This document is about RecR, the recombination protein, from Mycoplasmatota.

Target sequence: MKYPTRFLELIEDFKKLPGIGKKTAERLALHVITTMDDETVLKFSNDLTAIKKEITNCPVCGVLQEAACPICSDTTRDQETLMVLSEVKDVFVLERTNIYHGNYHILGGSIDFSRGVMPEDLNMDGLFKRLEGVSEVILSLNGTVEGELTSNYIKEMLKDKPIKVTRIAYGIPVGSDLSYADDQTIFRALENRRKYE

Starting binder sequence: SMEEGAARLAEALLRFSRRNSGEAARVAYGMKRALERLFARGFSREKFLKYAIQMRYMLSRMARTSPEAARILEMLDEAVRQ

Backbone model:
């Protein structure tokens, strides 16, 4: 028995999403056909097209925006503190905590020689152009070699400016067994060890 | 000159990538390609000095276990001083 062509096409569409294999894509496509009502399907379709058309990256900081940047337009945020992140998704992690109240800058990646990613391929110049009034830059890049390389680059470019350059601390999670931490986490925790007072 | 130093650096990085394996070889080849990109777009002292920041970081790490990488790091520093 041949599957309907439209059904096969929808399965292939879902398979393009990360973490979705053939069996899961089939289950999702069947759910759309058999369970979702027409109004819900229409809304889903409209949301997919609308999100691609209406959402852009803020030209200043790189976060997702519609009409106005939700970070840059928020004058209640701490304008003297700027946190540098590699990816847009990291903003959601930070904002969910409600601990950080400064601004963001999204680089769009990390410097990576083996992939040919250089500083000019990232939103690096935009970072250096927005430092007026900034007294602290917080580097919140990952602990990989690429993140270290990118952090070191920014530190060197800012070394002669009256700006405090800090880095998010790495550590062993509370309640964790040391034996379950990966090698990089242990290395960074040892590097960041502090006098016990 | 700084451009001549950068050209010799690119040759040394290529030789390193051919004589070594694994991540070190791939990174060295990537640095060589970055320099070629700089040459293709018209050599700029300013852009080379920015690239040198990243290359110095990587070469310093590689030099911990590779005398050849340490020599390449010296070539980088010499080129930067010109």
């Amino acid at each position: 028995m041949k599957y309907p062509t439209r059904f096969l096409e929808l399965i292939e569409d879902f398979k393009k999403l990360p973490g979705i294999g053939k069996k899961t894509a089939e289950r999702l496509a069947l759910h759309v056909i058999t369970t979702m009502d027409d109004e819900t399907v229409l809304k889903f379709s409209n949301d997919l097209t609308a999100i691609k058309k209406e959402i852009t990256n803020c030209p200043v900081c790189g976060v997702l925006q519609e009409a106005a940047c939700p970070i840059c337009s928020d004058t209640t945020r701490d304008q003297e503190t700027l946190m540098v992140l590699s990816e847009v998704k990291d903003v959601f992690v930070l904002e969910r905590t409600n601990i950080y109240h400064g601004n963001y800058h999204i680089l769009g990646g990390s410097i990576d020689f083996s992939r040919g990613v250089m500083p000019e391929d990232l939103n690096m110049d935009g970072l250096f152009k927005r430092l007026e009034g900034v007294s602290e830059v917080i580097l919140s890049l990952n602990g990989t070699v690429e993140g270290e390389l990118t952090s070191n680059y920014i530190k060197e470019m800012l070394k002669d400016k009256p700006i405090k350059v800090t880095r998010i601390a790495y550590g062993i999670p509370v309640g964790s067994d040391l034996s379950y931490a990966d090698d990089q986490t242990i290395f960074r925790a040892l590097e960041n060890r502090r006098k016990y007072e | 000159s700084m451009e001549e130093g950068a050209a010799r650096l690119a040759e040394a990085l290529l030789r390193f990538s051919r004589r070594n394996s694994g991540e070190a070889a791939r990174v060295a080849y990537g640095m060589k390609r970055a320099l070629e990109r700089l040459f293709a777009r018209g050599f700029s002292r300013e852009k080379f000095l920015k690239y040198a920041i990243q290359m110095r970081y990587m070469l310093s790490r590689m030099a911990r276990t590779s005398p050849e990488a340490a020599r390449i790091l010296e070539m980088l520093d010499e080129a930067v001083r010109q």

Every structure and outcome below comes from a computer model's prediction; none of it has been measured in the lab.

## Trial 1: R41L

Problem: Arg41 sits on the binder's helix 2, where it only grazes the target's Glu120. Does R41L leave the binder's predicted affinity intact?

Solution: Yes, predicted affinity is about the same, so the starting design remains the best design so far. Leu41 has no steady contact with the target, and the binder's Lys50 loses its packing on the target's Tyr153. The original arginine's contact was slight, which may be why losing its charge costs so little.

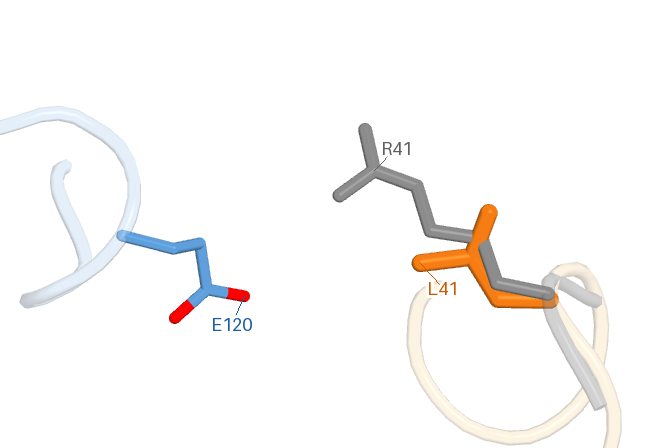
R41L with the old side chain in gray, the new one in orange and the target's Glu120 in blue. Each close-up shows one of several predicted models, with close polar atoms joined by dashes; only those that persist from model to model count as bonds in the text.

## Trial 2: R26F

Problem: Arg26, also on helix 2, lightly touches the target's Ser114. Would R26F be predicted to help or hurt the interaction with the target?

Solution: Hurt. The variant is predicted to bind worse and is set aside. The model no longer settles on a reliable placement, so Phe26 has no contacts to read. One plausible reason is that a large, greasy ring finds little to suit it beside a small polar serine.

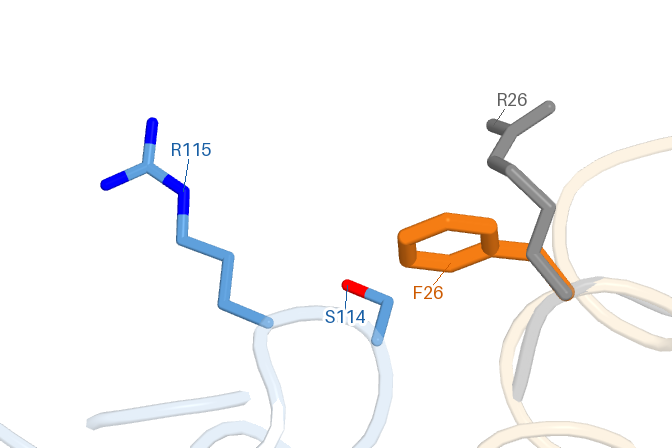
R26F, laid onto the earlier design's pose, near the target's Ser114 and Arg115.

## Trial 3: M55R

Problem: I am working through a panel of designs and would appreciate your view. Met55 on helix 3 packs against the target's Phe113. Is M55R predicted to make the binder stick better?

Solution: No, predicted binding becomes far worse, and the change is dropped. No trustworthy pose emerges for Arg55. The likely problem is charge: methionine suits a greasy aromatic neighbor, while arginine brings a positive charge to the same spot.

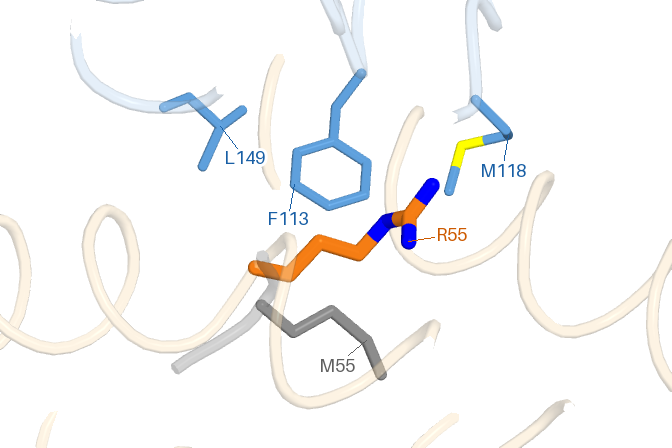
M55R, laid onto the earlier design's pose, with the target's Phe113, Met118 and Leu149.

## Trial 4: S44D + K50H

Problem: Ser44 lies in a binder loop with no steady target contact. Lys50, on helix 3, packs on the target's Tyr153 and Met157. I wonder if you could help me understand the predicted effect of S44D plus K50H on recognition.

Solution: Predicted recognition looks essentially the same, and the best design so far stands. Asp44 still makes no steady contact; His50 keeps Met157 but loses Tyr153. Histidine is shorter than lysine, which may explain the narrower reach. With two changes made together, their separate effects remain unknown.

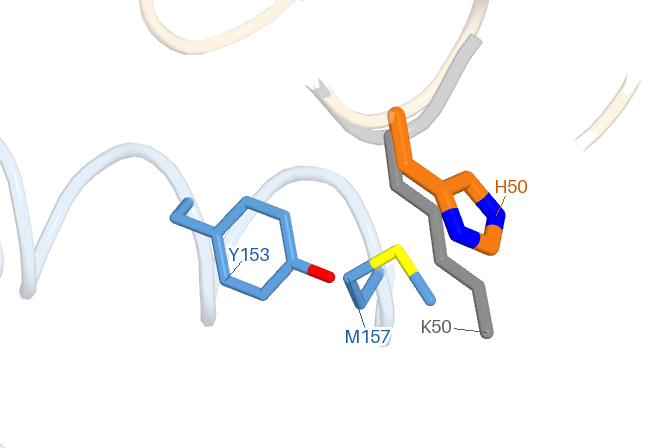
K50H beside the target's Tyr153 and Met157.

## Trial 5: Q54K

Problem: Gln54 on helix 3 packs against five target residues: Ile111, Phe113, Pro119, Leu149 and Tyr153. Imagine a binder that differs from the best design so far only by Q54K. How would its predicted affinity compare?

Solution: Far lower than the reference, so Gln54 stays. The model gives no dependable pose for Lys54. These neighbors are mostly hydrophobic, so a charged side chain is probably unwelcome among them.

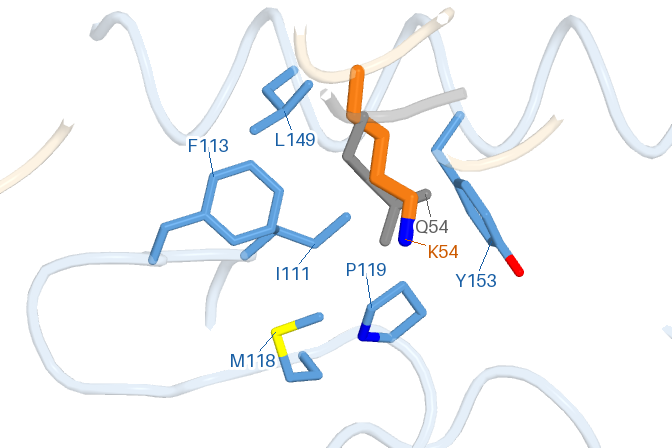
Q54K among the target's Ile111, Phe113, Met118, Pro119, Leu149 and Tyr153.

## Trial 6: E23H + M55F

Problem: Glu23 on helix 2 sits near the target's Glu146, two like charges close together. Met55 packs on the target's Phe113. Does E23H plus M55F leave predicted affinity intact?

Solution: Yes, it is about the same, and neither change is carried forward. His23 lightly touches Ser114 and Glu146, while Phe55 still packs on Phe113. Elsewhere, the binder's Arg26 gains Ser114 and Arg61 gains Val145, but Arg37 loses its hydrogen bond to the backbone of Gly116 and Tyr51 loses Met118. These gains and losses may offset one another.

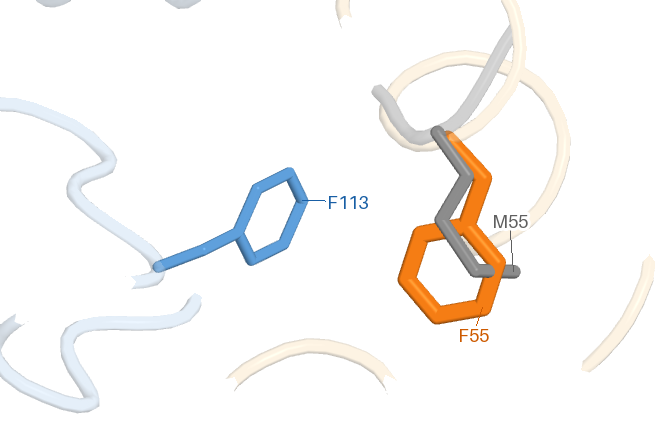
M55F against the target's Phe113.

## Trial 7: Y57R

Problem: Tyr57 on helix 3 packs on the target's Glu148, Leu149 and Asn152. Would Y57R be predicted to help or hurt?

Solution: Hurt. Predicted binding is worse, and Tyr57 is kept. Arg57 has no pose firm enough to interpret. Although Glu148 offers an opposite charge, that evidently does not compensate here; losing the aromatic ring may matter more.

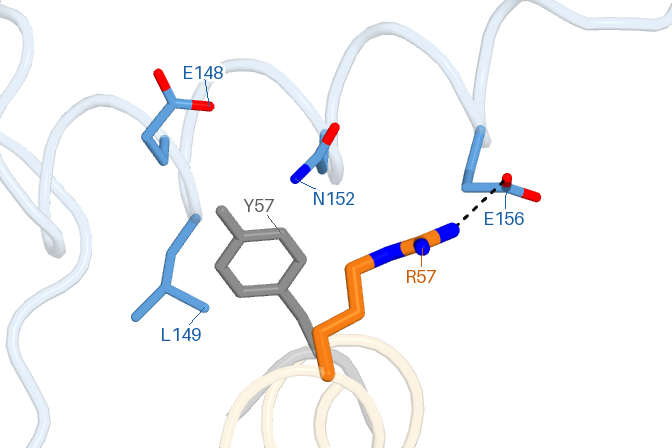
Y57R near the target's Glu148, Leu149, Asn152 and Glu156.

## Trial 8: A34N + I53V

Problem: Ala34 on helix 2 packs on the target's Phe113 and Met118, while Ile53 on helix 3 packs on Tyr153 and Glu156. Looking at the next design in my panel, is A34N plus I53V predicted to improve binding?

Solution: No, predicted binding is far worse, and both changes are dropped. Neither new residue has a reliable pose. Asparagine is bulkier and more polar than alanine, and valine is slightly smaller than isoleucine; either could contribute, and this trial cannot separate them.

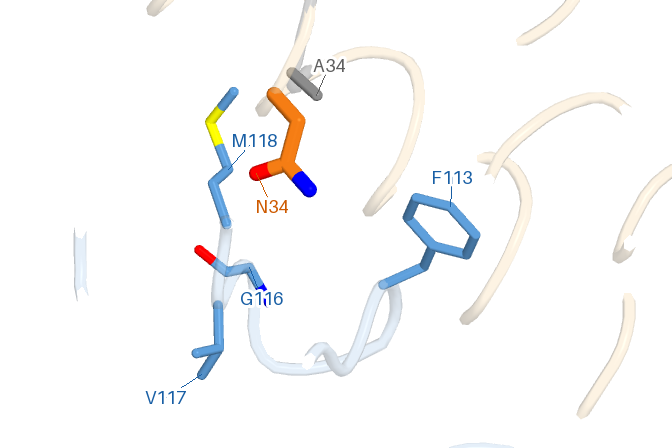
A34N near the target's Phe113, Gly116, Val117 and Met118.

## Trial 9: V27T + K50R

Problem: Val27 on helix 2 packs on the target's Phe113, and Lys50 packs on Tyr153 and Met157. What would V27T plus K50R be predicted to do to recognition?

Solution: Predicted recognition improves, and this pair becomes the best design so far. Yet the contacts do not explain why: Thr27 only brushes Phe113, and Arg50 keeps Met157 without Tyr153. Arginine does preserve lysine's positive charge, but credit cannot be divided between the two changes.

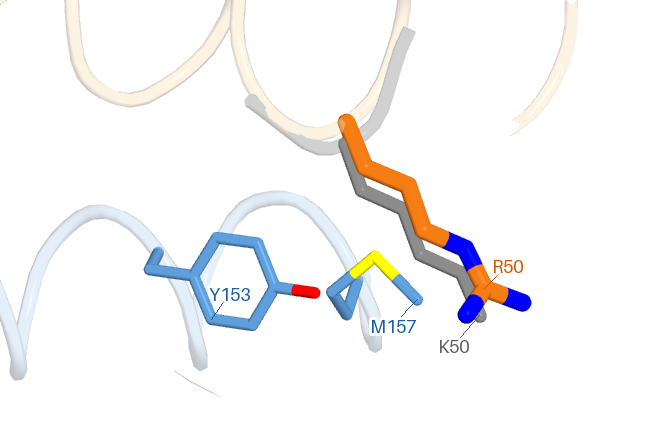
K50R beside the target's Tyr153 and Met157.

## Trial 10: G30P

Problem: Gly30 on helix 2 makes slight contact with the target's Phe113. If the best design so far differed only by G30P, how would its predicted affinity compare?

Solution: Far lower, so the glycine stays. No confident placement of Pro30 is available. Proline is a poor fit within most helices, so the change may disturb the helix itself rather than one contact.

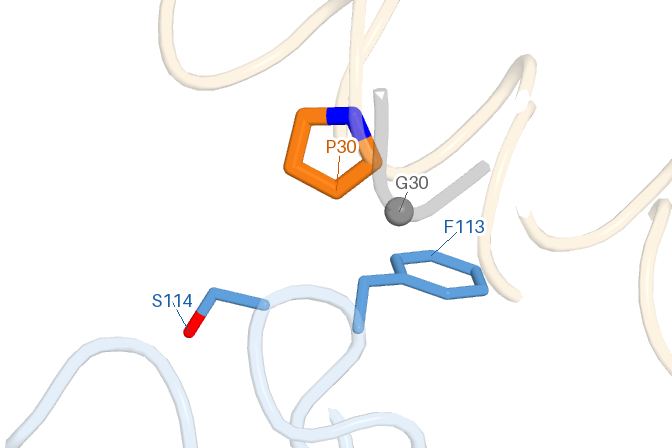
G30P near the target's Phe113 and Ser114.

## Trial 11: G30L + Y57L

Problem: The same Gly30, with its slight touch on Phe113, is changed along with Tyr57, which packs on the target's Glu148, Leu149 and Asn152. Does G30L plus Y57L leave predicted affinity intact?

Solution: No, it drops by a large margin, and the best design so far is unchanged. Neither leucine has a pose worth interpreting. Added bulk at 30 and a lost aromatic ring at 57 are both possible causes, but the trial does not isolate either.

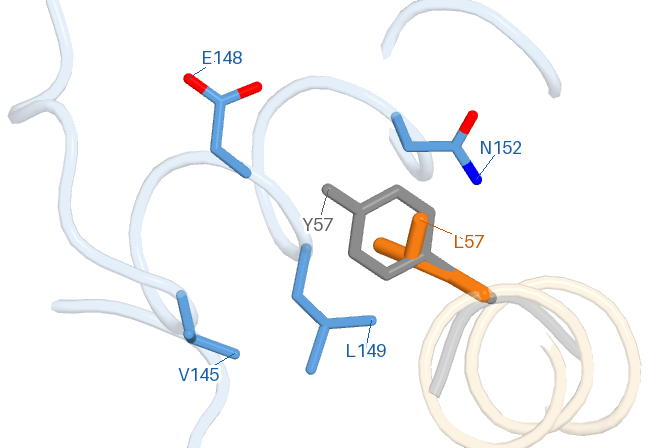
Y57L, laid onto the earlier design's pose, near the target's Val145, Glu148, Leu149 and Asn152.

## Trial 12: Y57F

Problem: Tyr57 is changed again, this time alone, from its place against Glu148, Leu149 and Asn152. Would Y57F be predicted to help or hurt?

Solution: Help. Predicted binding is better, and Phe57 joins the best design so far. It packs on the same three target residues. Phenylalanine keeps the ring and sheds the polar hydroxyl, which may suit this partly greasy surface.

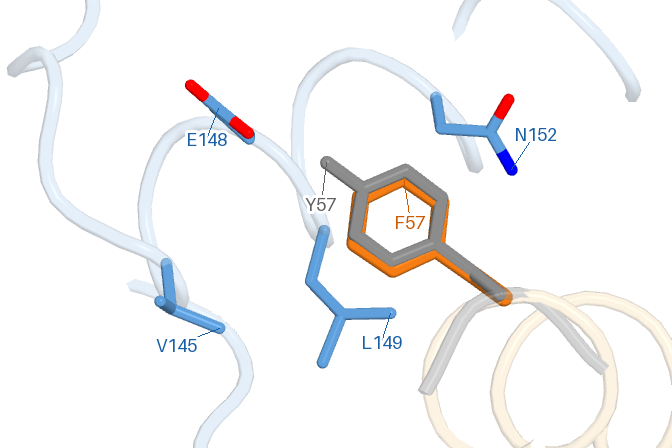
Y57F with the target's Val145, Glu148, Leu149 and Asn152.

## Trial 13: A34F + R50K

Problem: Ala34 packs on the target's Phe113 and Met118, and Arg50 packs on Met157. Does A34F plus R50K look like a predicted gain in binding?

Solution: No, predicted binding is far worse, and both changes are rejected. Phe34 actually adds contact with Gly116, and Lys50 keeps Met157, but the binder's Arg37 loses its salt bridge with Glu120. Phenylalanine's size may strain a tight spot, though the paired change leaves some doubt.

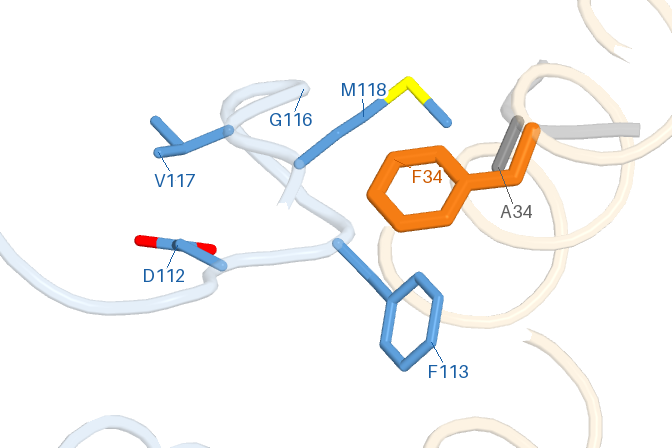
A34F with the target's Asp112, Phe113, Gly116, Val117 and Met118.

## Trial 14: A34E

Problem: Here Ala34, packed on Phe113 and Met118, is changed alone. How is A34E predicted to affect recognition of the target?

Solution: Predicted recognition suffers badly, and Ala34 stays. Glu34 keeps Met118 but loses Phe113. The binder's Arg37 also loses its hydrogen bond to the backbone of Gly116, its packing on Met118 and its salt bridge with Glu120. A larger, charged side chain probably sits poorly against these hydrophobic neighbors.

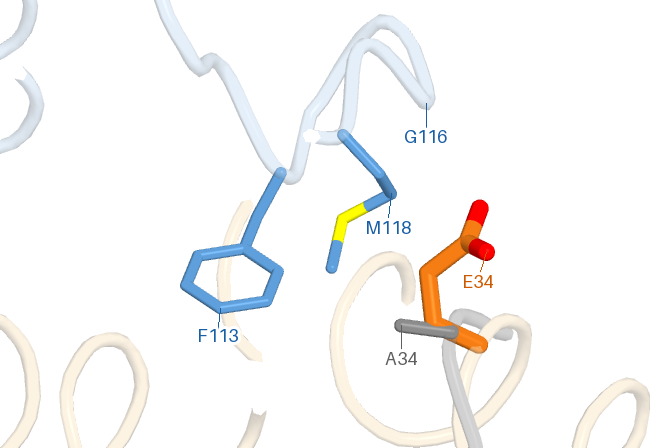
A34E near the target's Phe113, Gly116 and Met118.

## Trial 15: Q54L

Problem: Gln54 still packs on the target's Ile111, Phe113, Pro119, Leu149 and Tyr153. Imagine that only Q54L is made. How would predicted affinity compare with the reference?

Solution: Higher, and Leu54 enters the best design so far. It touches the same five residues. The gain may come from matching a hydrophobic side chain to mostly hydrophobic surroundings, which also fits the poor prediction for lysine here.

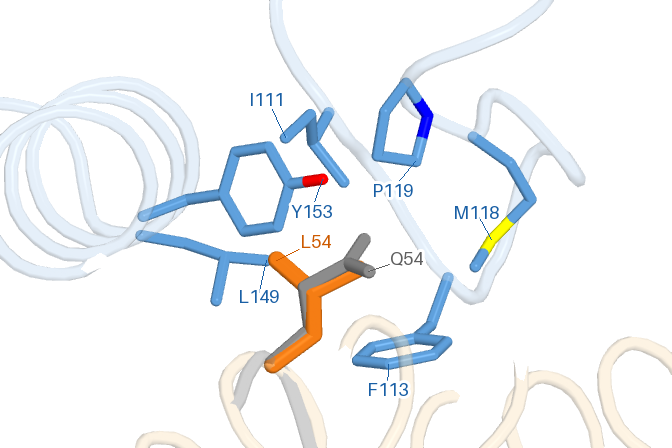
Q54L among the target's Ile111, Phe113, Met118, Pro119, Leu149 and Tyr153.

## Trial 16: R37E

Problem: Arg37 on helix 2 forms salt bridges with the target's Glu120 and Asp121, packs on Met118 and Glu120, and hydrogen-bonds to the backbone of Gly116. Does R37E leave predicted affinity intact?

Solution: Yes, it is roughly unchanged, and Arg37 remains in the best design so far. Glu37 makes no steady target contact, and the binder's Arg41 loses its salt bridge with Glu120. The binder's Lys47 gains one with Glu120, perhaps compensating in part, but the contacts alone do not explain so small an effect.

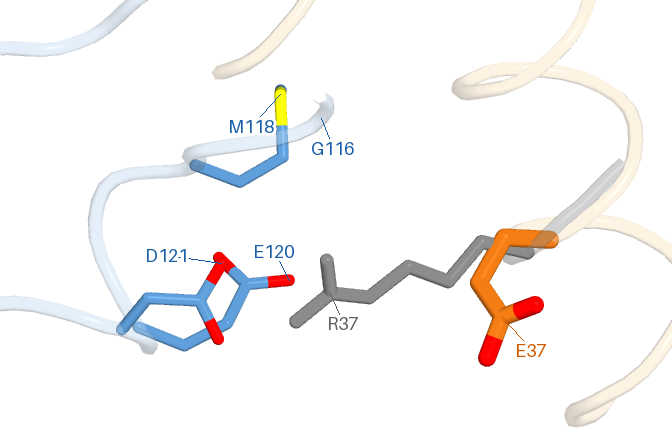
R37E near the target's Gly116, Met118, Glu120 and Asp121.

## Trial 17: Y51R

Problem: Tyr51 on helix 3 packs on the target's Met118 and Glu120 and hydrogen-bonds to Glu120. Would Y51R be predicted to help or hurt?

Solution: Neither, really. Predicted binding is about the same, and the tyrosine is kept. Arg51 still packs on Met118 and forms a salt bridge with Glu120. One favorable polar interaction seems to replace another.

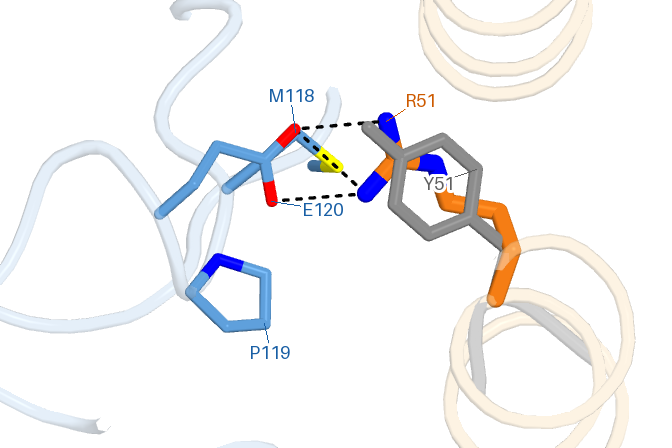
Y51R with the target's Met118, Pro119 and Glu120.

## Trial 18: M31Y

Problem: Met31 on helix 2 packs on the target's Phe113. For this member of the panel, is M31Y predicted to strengthen binding?

Solution: No, predicted binding is far worse, and Met31 stays. Tyr31 still packs on Phe113, but the binder's Arg37 loses its backbone hydrogen bond to Gly116 and its salt bridges with Glu120 and Asp121. Since R37E alone had little effect, those losses are not a full explanation; tyrosine's bulk and rigidity may also fit poorly.

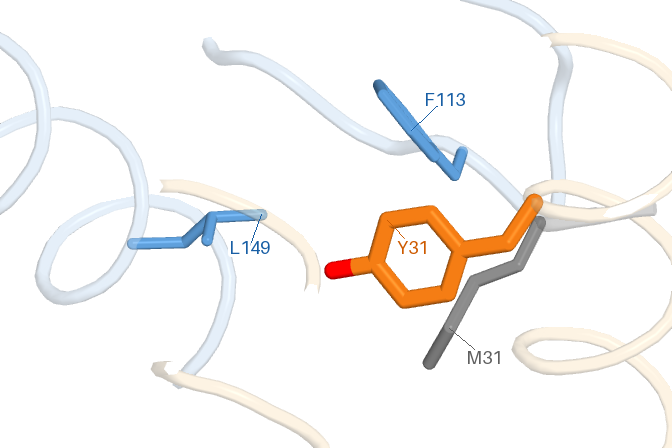
M31Y near the target's Phe113 and Leu149.

## The final design

The overall best carries V27T, K50R, Y57F and Q54L, and is predicted to bind far better than the starting design.

Final binder sequence: SMEEGAARLAEALLRFSRRNSGEAARTAYGMKRALERLFARGFSREKFLRYAILMRFMLSRMARTSPEAARILEMLDEAVRQ

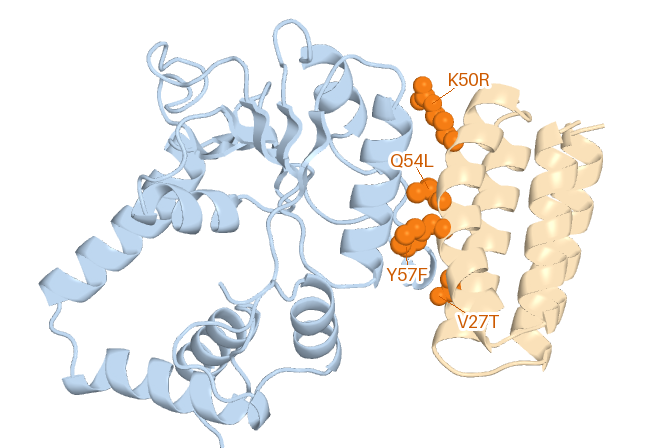
The whole final complex, with the target in pale blue, the binder in pale orange and the changed side chains as orange spheres.

## What this target wants from a binder

The predictions favor a hydrophobic core built around the target's Phe113. On helix 3, position 54 does best with leucine, while lysine fares very poorly. Position 55 accepts methionine, and phenylalanine looked neutral alongside E23H; arginine is one to avoid. Position 57 favors an aromatic side chain, with phenylalanine ahead of tyrosine and arginine worse.

Helix 2 needs restraint. Keep position 34 small: glutamate alone is strongly disfavored, and asparagine and phenylalanine failed in paired trials. Keep methionine at 31 rather than tyrosine, and avoid proline at 30. Leucine at 30 remains unresolved because it came with Y57L. Phenylalanine at 26 is also disfavored.

The rim near the target's Glu120 is more forgiving. Position 51 tolerates tyrosine or arginine, and changes at 37 and 41 cost little in the predictions, even though arginine at both can pair with Glu120 in the final design. At position 50, arginine belongs to the best design, but its benefit cannot be separated from that of threonine at 27.